A lysine projecting from a helix marked this site on a bacterial nucleoside phosphorylase domain-containing protein. Other lysines followed it along the same helix, beside a strand and several loops. The binder was a helical minibinder of 63 residues.

Target sequence: MNNPLLVCALEDEFSLKGSNYDLLYTGVGKVNAAIHLTEYLFKKGRPEYIINYGTAGSKKVNVFSLVDCTKFIQRDMDVSELGFERYETPFEGELSKKIDFSTFEKNPLNDLLTCATGDSFLASDSSHAGDVVDMESYALAKVCLKFDIPFIAFKYISDSADKDASIDWKANLRKGQKLFKKSVLDSLELF

Starting binder sequence: SLDVANMTLEQIVEALGGDETDFLHYFSRHPELDGDMTEADYVELLRLFDEAEDAREAAEAQQ

This is the structural model for those sequences.
């Protein structure tokens, strides 16, 4: 199978149907992301590459922006009480803290940011080493590393601690979908 | 290539053809311009983009 795979947590984040990619919904969080992507790869074969799209929070990137992430850490891994560093997954060698896909070909945005993934909702916390926060990307990146599949995540920054009351959540998600299509899918000739 | 700091909000909307997605794409790629716009500016821009879409739809309905 040669079609790229687009991976999202929820249909509400992205529901447009393009002709040149397959689409997988994993559900929320690292466990769901890892289980469902792994199952897909065993049942459906290896796509040429995998793209994640979803919403994210950030203190550094402006709300309503779309950016790419090519570096991934898990912000909720903390075994420092046992002598490991923050974000370090014990016994994983040089990839214990950060996964790096910055050599992804044909990246249309070229921001090359770090996504910090964790299983708690975290809109504006500044205590991590990432540029944006989400709940799935590290798990997806780790599966892609294990299967030797190129990976990149695109994140629409929807966190607005002082959100404008005139912009409802569903309308904001639709803006993100249109922006992702225009900036990424059309640029990669995937829609 | 837009000189956003020296444009009115209406001029920004016109320069982007009244297309909100084009605006979000442009602004996403020009983070240096963030300091030139307030939250009130963003709210008013969204309203102006809605007006532009309504006008376009009305014009198409008259064809």
């Amino acid at each position: 199978m040669n079609n790229p795979l687009l991976v999202c947590a929820l249909e509400d984040e992205f529901s447009l149907k393009g002709s040149n990619y397959d689409l997988l919904y994993t559900g929320v969080g690292k466990v769901n992301a890892a289980i469902h992507l792994t199952e897909y790869l065993f049942k459906k074969g290896r796509p040429e590459y995998i793209i994640n799209y979803g919403t994210a929070g950030s203190k550094k990137v402006n709300v309503f922006s779309l950016v790419d992430c090519t570096k991934f850490i898990q912000r909720d891994m903390d075994v420092s009480e046992l002598g490991f560093e923050r974000y370090e997954t014990p016994f994983e060698g040089e990839l214990s803290k950060k996964i790096d896909f910055s050599t992804f070909e044909k990246n249309p945005l070229n921001d090359l940011l770090t996504c910090a993934t964790g299983d708690s909702f975290l809109a504006s916390d500044s205590s991590h080493a990432g540029d944006v926060v989400d709940m799935e990307s590290y798990a997806l990146a780790k599966v892609c590393l294990k299967f030797d599949i190129p990976f990149i995540a695109f994140k629409y920054i929807s966190d607005s601690a002082d959100k404008d009351a005139s912009i409802d959540w569903k309308a904001n998600l639709r803006k993100g979908q249109k922006l992702f299509k225009k900036s990424v899918l059309d640029s990669l000739e995937l829609f | 290539s837009l000189d956003v700091a020296n444009m009115t909000l209406e001029q920004i909307v016109e320069a982007l053809g009244g297309d909100e997605t084009d605006f979000l794409h442009y602004f996403s790629r020009h983070p240096e311009l963030d300091g030139d716009m307030t939250e009130a500016d963003y709210v008013e821009l969204l309203r102006l983009f809605d007006e532009a879409e309504d006008a376009r739809e009305a014009a198409e309905a008259q064809q």

All structures and outcomes here were predicted, with no affinity measurements behind them.

The starting binder engaged the target mainly through helix 2. Its E20 and D22 formed salt bridges with target K175 and K182, respectively, while its T21, L24 and H25 lay against the same target helix. Farther along, binder S28 and R29 hydrogen-bonded to the target backbone, and D34, in a binder loop, reached target N62. Each trial was compared with the parent, meaning the best design up to that point.

Trial 1 made the mutation Y42F in helix 3, and the predicted effect was positive. The tyrosine had made no lasting contact with the target, whereas the phenylalanine settled against target F64. Removing the hydroxyl probably made the ring easier to bury beside another nonpolar ring. This variant became the parent.

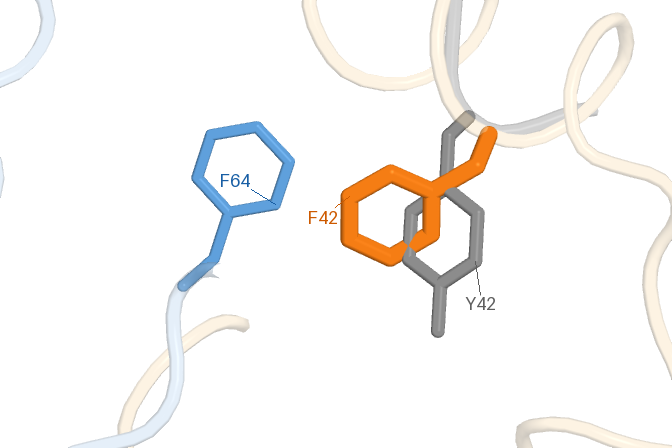
Y42F beside target F64, with the old side chain in gray, the new one in orange and the target in blue. Only one of the repeated predictions is pictured each time, with dashes for its possible hydrogen bonds; the discussion ignores those that don't recur across predictions.

Trial 2, F42N, was expected to hurt badly. The small, polar asparagine gave up the contact with target F64, which supported the idea that this position needed a nonpolar surface. A hydrogen bond from the backbone of binder P31 to target N62 also disappeared. F42 stayed.

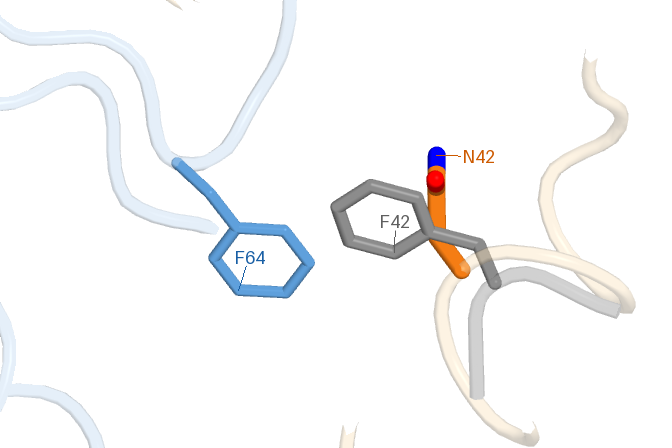
F42N beside target F64.

Trial 3 introduced F27H in helix 2, with an essentially neutral predicted effect. The side chain exchanged contact with target N62 for contact with F64, and binder D34 gained a hydrogen bond to N62. These changes may have balanced out, and the mutation was not kept.

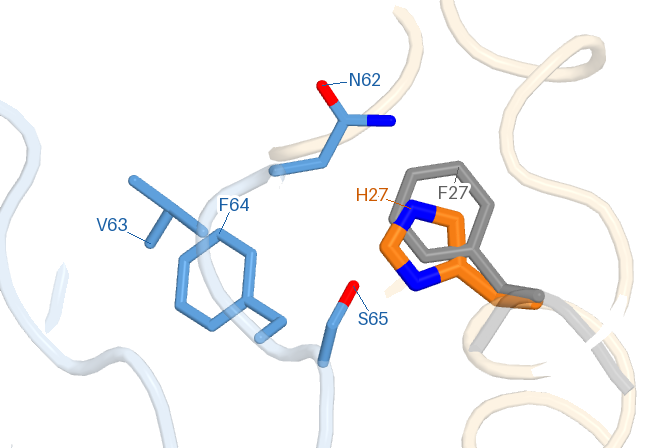
F27H with target N62, V63, F64 and S65.

Trial 4 combined E20D in helix 2 with E39I in helix 3, and the predicted effect was strongly negative. The shorter aspartate kept the salt bridge to target K175 but no longer packed against it. Binder E39 had only grazed target D164, while the isoleucine rested on both V63 and D164. Elsewhere, binder L46 gained contact with K175, and the binder's P31 hydrogen bond was lost. Either shortening the acid or placing a hydrocarbon against a charged aspartate could have been costly. Neither mutation was retained.

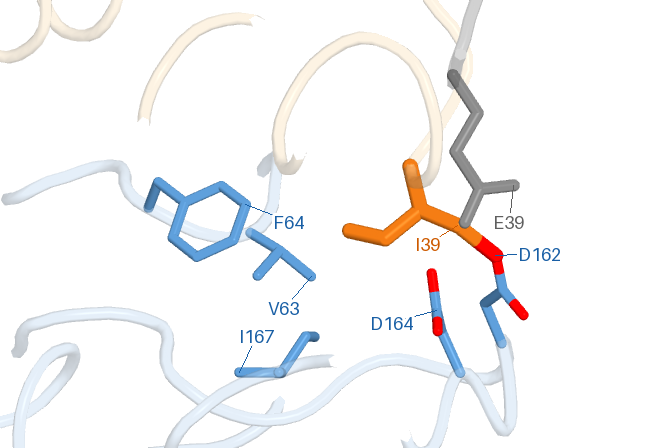
E39I with target V63, F64, D162, D164 and I167.

In trial 5, L24V in helix 2 was expected to hurt severely. The leucine had nestled against target K175 and L179, and with valine the binder could not be placed reliably. Valine is shorter and less favorable in a helix, so lost reach or a less stable helix might have been responsible. The parent kept L24.

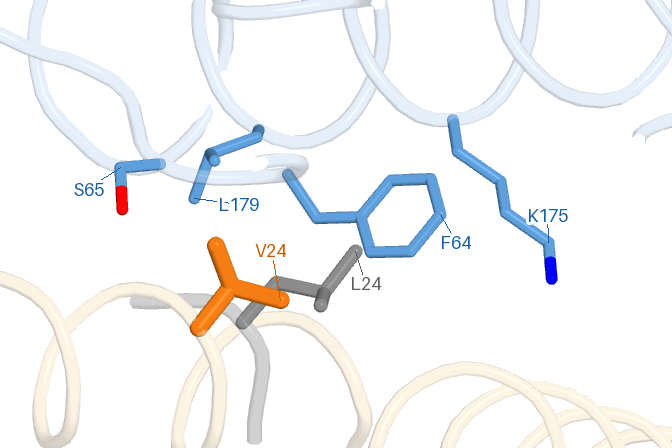
L24V with target F64, S65, K175 and L179.

Trial 6 reversed a charge with E20K, for a large negative predicted effect. The glutamate had lain along target K175 and paired with its charge, but the variant had no dependable binding geometry. Repulsion from the target's lysine-rich helix was a likely cause, and E20 remained.

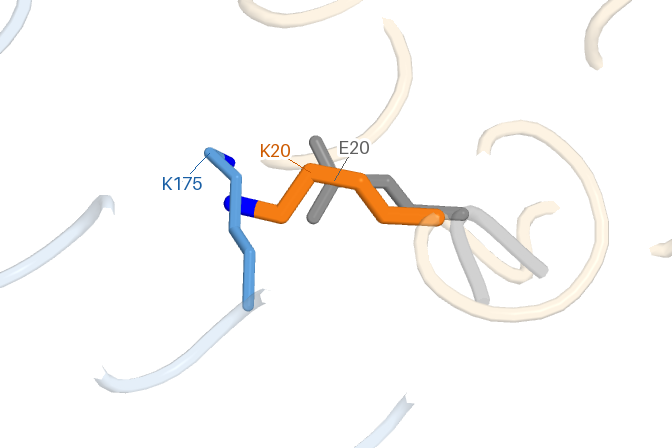
E20K near target K175, with the variant superimposed on the parent's pose.

Trial 7 paired T21I with E39K, and together they were expected to hurt. The isoleucine touched target K178, L179 and K182, just as the threonine had, while the new lysine lost the glutamate's glancing contact with target D164. Such small contact changes did not explain the result. The parent was unchanged.

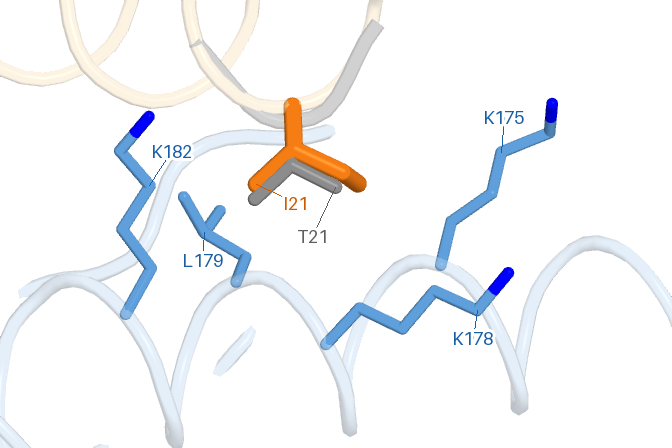
T21I with target K175, K178, L179 and K182.

For trial 8, R29K in helix 2, the predicted effect was sharply negative. The arginine had hydrogen-bonded to the backbone of target L66 and L109, leaned on L109 and formed a salt bridge with D111. With lysine, no convincing complex emerged. Both residues are positive, so the difference probably lay in arginine's flat guanidinium group, which can donate hydrogen bonds across a wider span. R29 was retained.

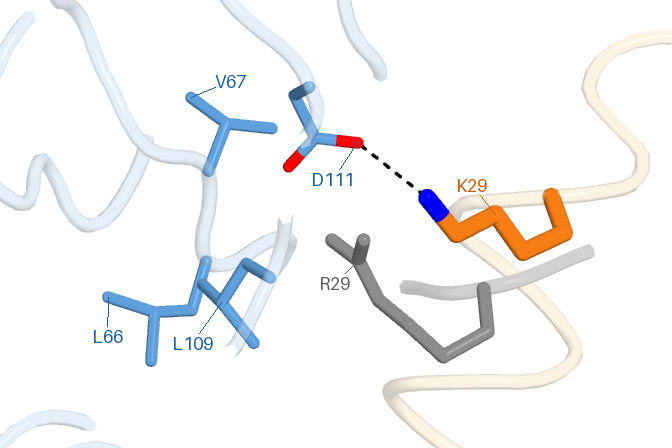
R29K with target L66, V67, L109 and D111.

Trial 9 placed Q11E in helix 1 and was expected to make little difference. Neither side chain consistently reached the target. The hydrogen bond from binder P31 to target N62 vanished here too, suggesting that its loss had not driven the earlier setbacks. The mutation was set aside.

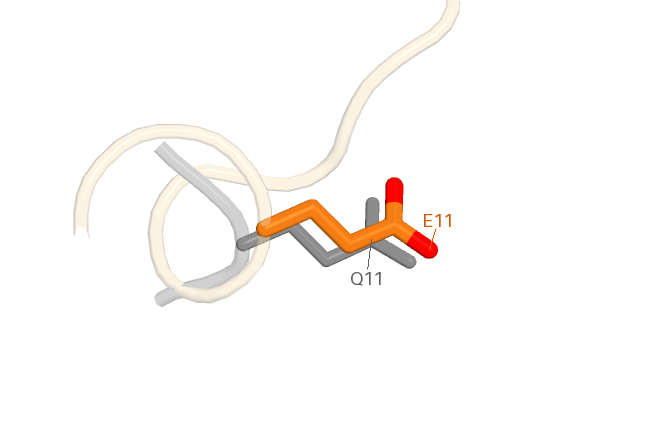
Q11E, with no target residue close enough to be drawn.

Trial 10 tested L46F in helix 3, which was expected to help. The leucine had touched only target F64, whereas the phenylalanine also reached I167 and K175. The larger ring apparently covered enough nonpolar surface, perhaps including the lysine's hydrocarbon stem, to outweigh a lost salt bridge between binder D50 and target K175. The new parent carried Y42F and L46F.

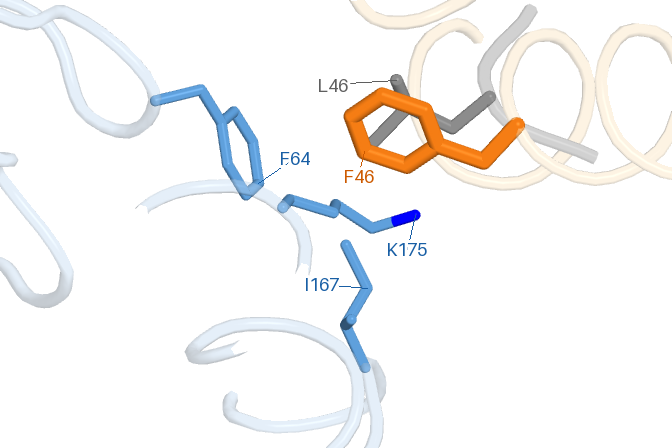
L46F with target F64, I167 and K175.

Trial 11 joined T21K to the reversion F46L, and the predicted effect was heavily negative. In the parent, T21 had sat against target K178 and K182, and F46 had spanned target F64, I167 and K175. The variant's position on the target was uncertain. Earlier designs with L46 had docked, so adding a positive charge among lysines probably compounded the loss of the ring, although T21K was never tested alone. Both mutations were dropped.

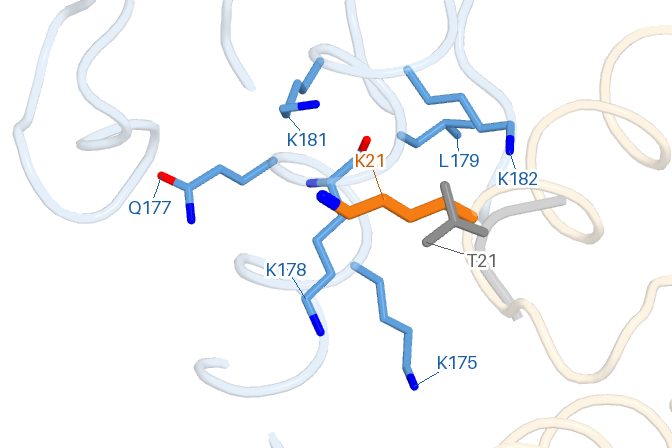
T21K near target K175, K178, L179 and K182, with the variant overlaid on the parent's pose.

In trial 12, E20Y and D22N together were expected to hurt greatly. They removed the negative charges that had paired with target K175 and K182, and no trustworthy bound arrangement was found. Lost charge complementarity was a plausible explanation, but the cost could not be divided between the mutations. The parent kept both acids.

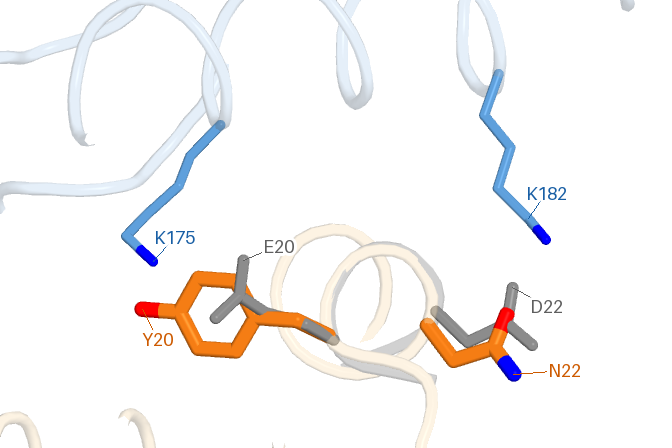
E20Y and D22N near target K175 and K182, with the variant placed in the parent's pose.

Trial 13 combined E20D with the loop mutation P31K, giving a strongly negative predicted effect. Aspartate again preserved the salt bridge to target K175 without the packing, and the new lysine lost proline's faint contact with target N62. The resemblance to trial 4 cast suspicion on E20D, though replacing proline could also have loosened the loop. Neither mutation was carried forward.

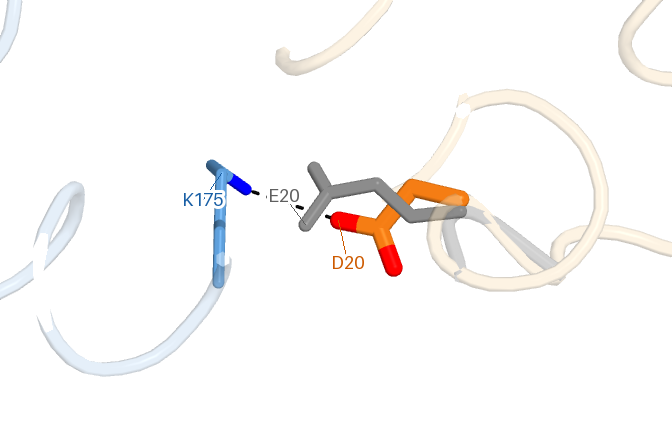
E20D beside target K175.

Trial 14 brought F27H together with the loop mutation D34F, and the predicted effect was positive. Binder F27 had rested on target N62, whereas the histidine lay against F64 and S65. Binder D34 had also touched N62, but its replacement found no steady partner on the target. Meanwhile, binder V43 gained contact with target I167. F27H alone had been neutral in a parent lacking F46, so the gain could have come from D34F, from the pair, or from the histidine's changed surroundings. Both mutations entered the parent.

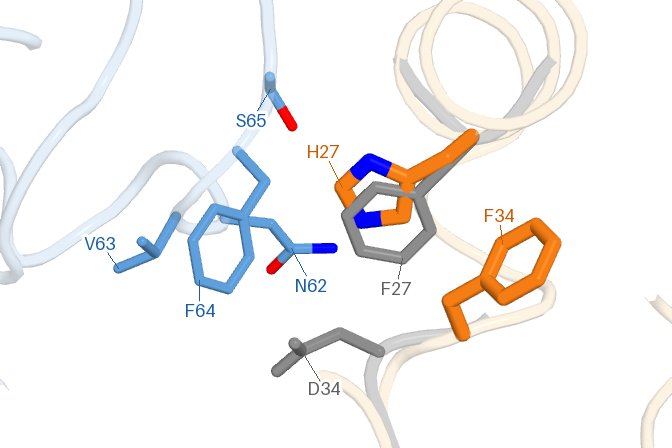
F27H and D34F with target N62, V63, F64 and S65.

Trial 15, H27M, left the prediction about where it was. Methionine kept the contact with target F64 but not S65, while binder T21 picked up target L179. Position 27 therefore seemed tolerant of quite different side chains, and H27 stayed.

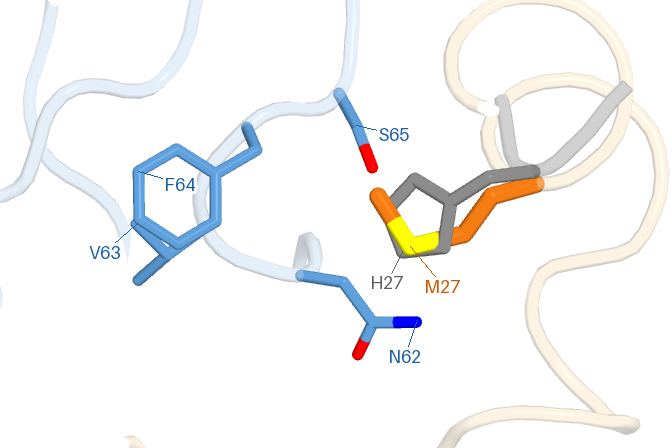
H27M with target N62, V63, F64 and S65.

The best design overall came from trial 14 and carried F27H, D34F, Y42F and L46F. It ranked far above the starting binder, and its interface was predicted with confidence.

Final binder sequence: SLDVANMTLEQIVEALGGDETDFLHYHSRHPELFGDMTEADFVELFRLFDEAEDAREAAEAQQ

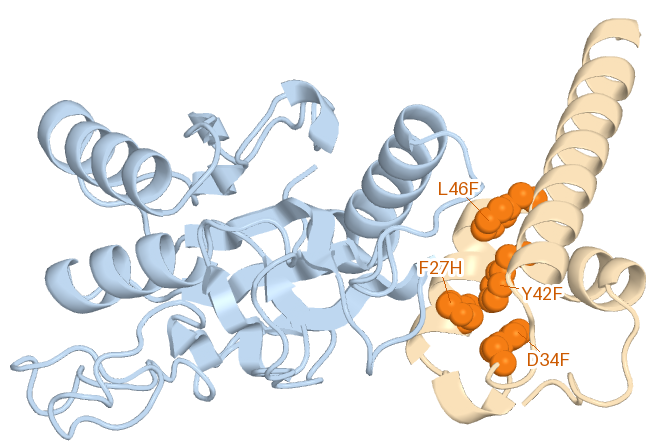
The whole final complex, with the target in pale blue, the binder in pale orange and the side chains changed by F27H, D34F, Y42F and L46F as orange spheres.

Taken together, the predictions favored a binder whose helix 2 met the target's lysines with acids: glutamate at position 20, long enough to lie along K175, and aspartate at 22, facing K182. They also favored leucine at 24 against target L179, and arginine at 29 to engage target D111 and the backbone of L66 and L109. Binder T21 added packing, while H25, S28 and E39 hydrogen-bonded to target S183, L66 and S166, respectively, although none of these binder residues was varied alone.

On helix 3, the predictions favored phenylalanines at 42 and 46 over target F64, with binder F46 and V43 covering target I167. Binder positions 11 and 27 tolerated the substitutions tried. The changes to avoid were a polar residue at 42, positive charge or loss of the acids opposite the target's lysines, and seemingly conservative swaps that sacrificed reach or hydrogen bonding, namely L24V, R29K and probably E20D.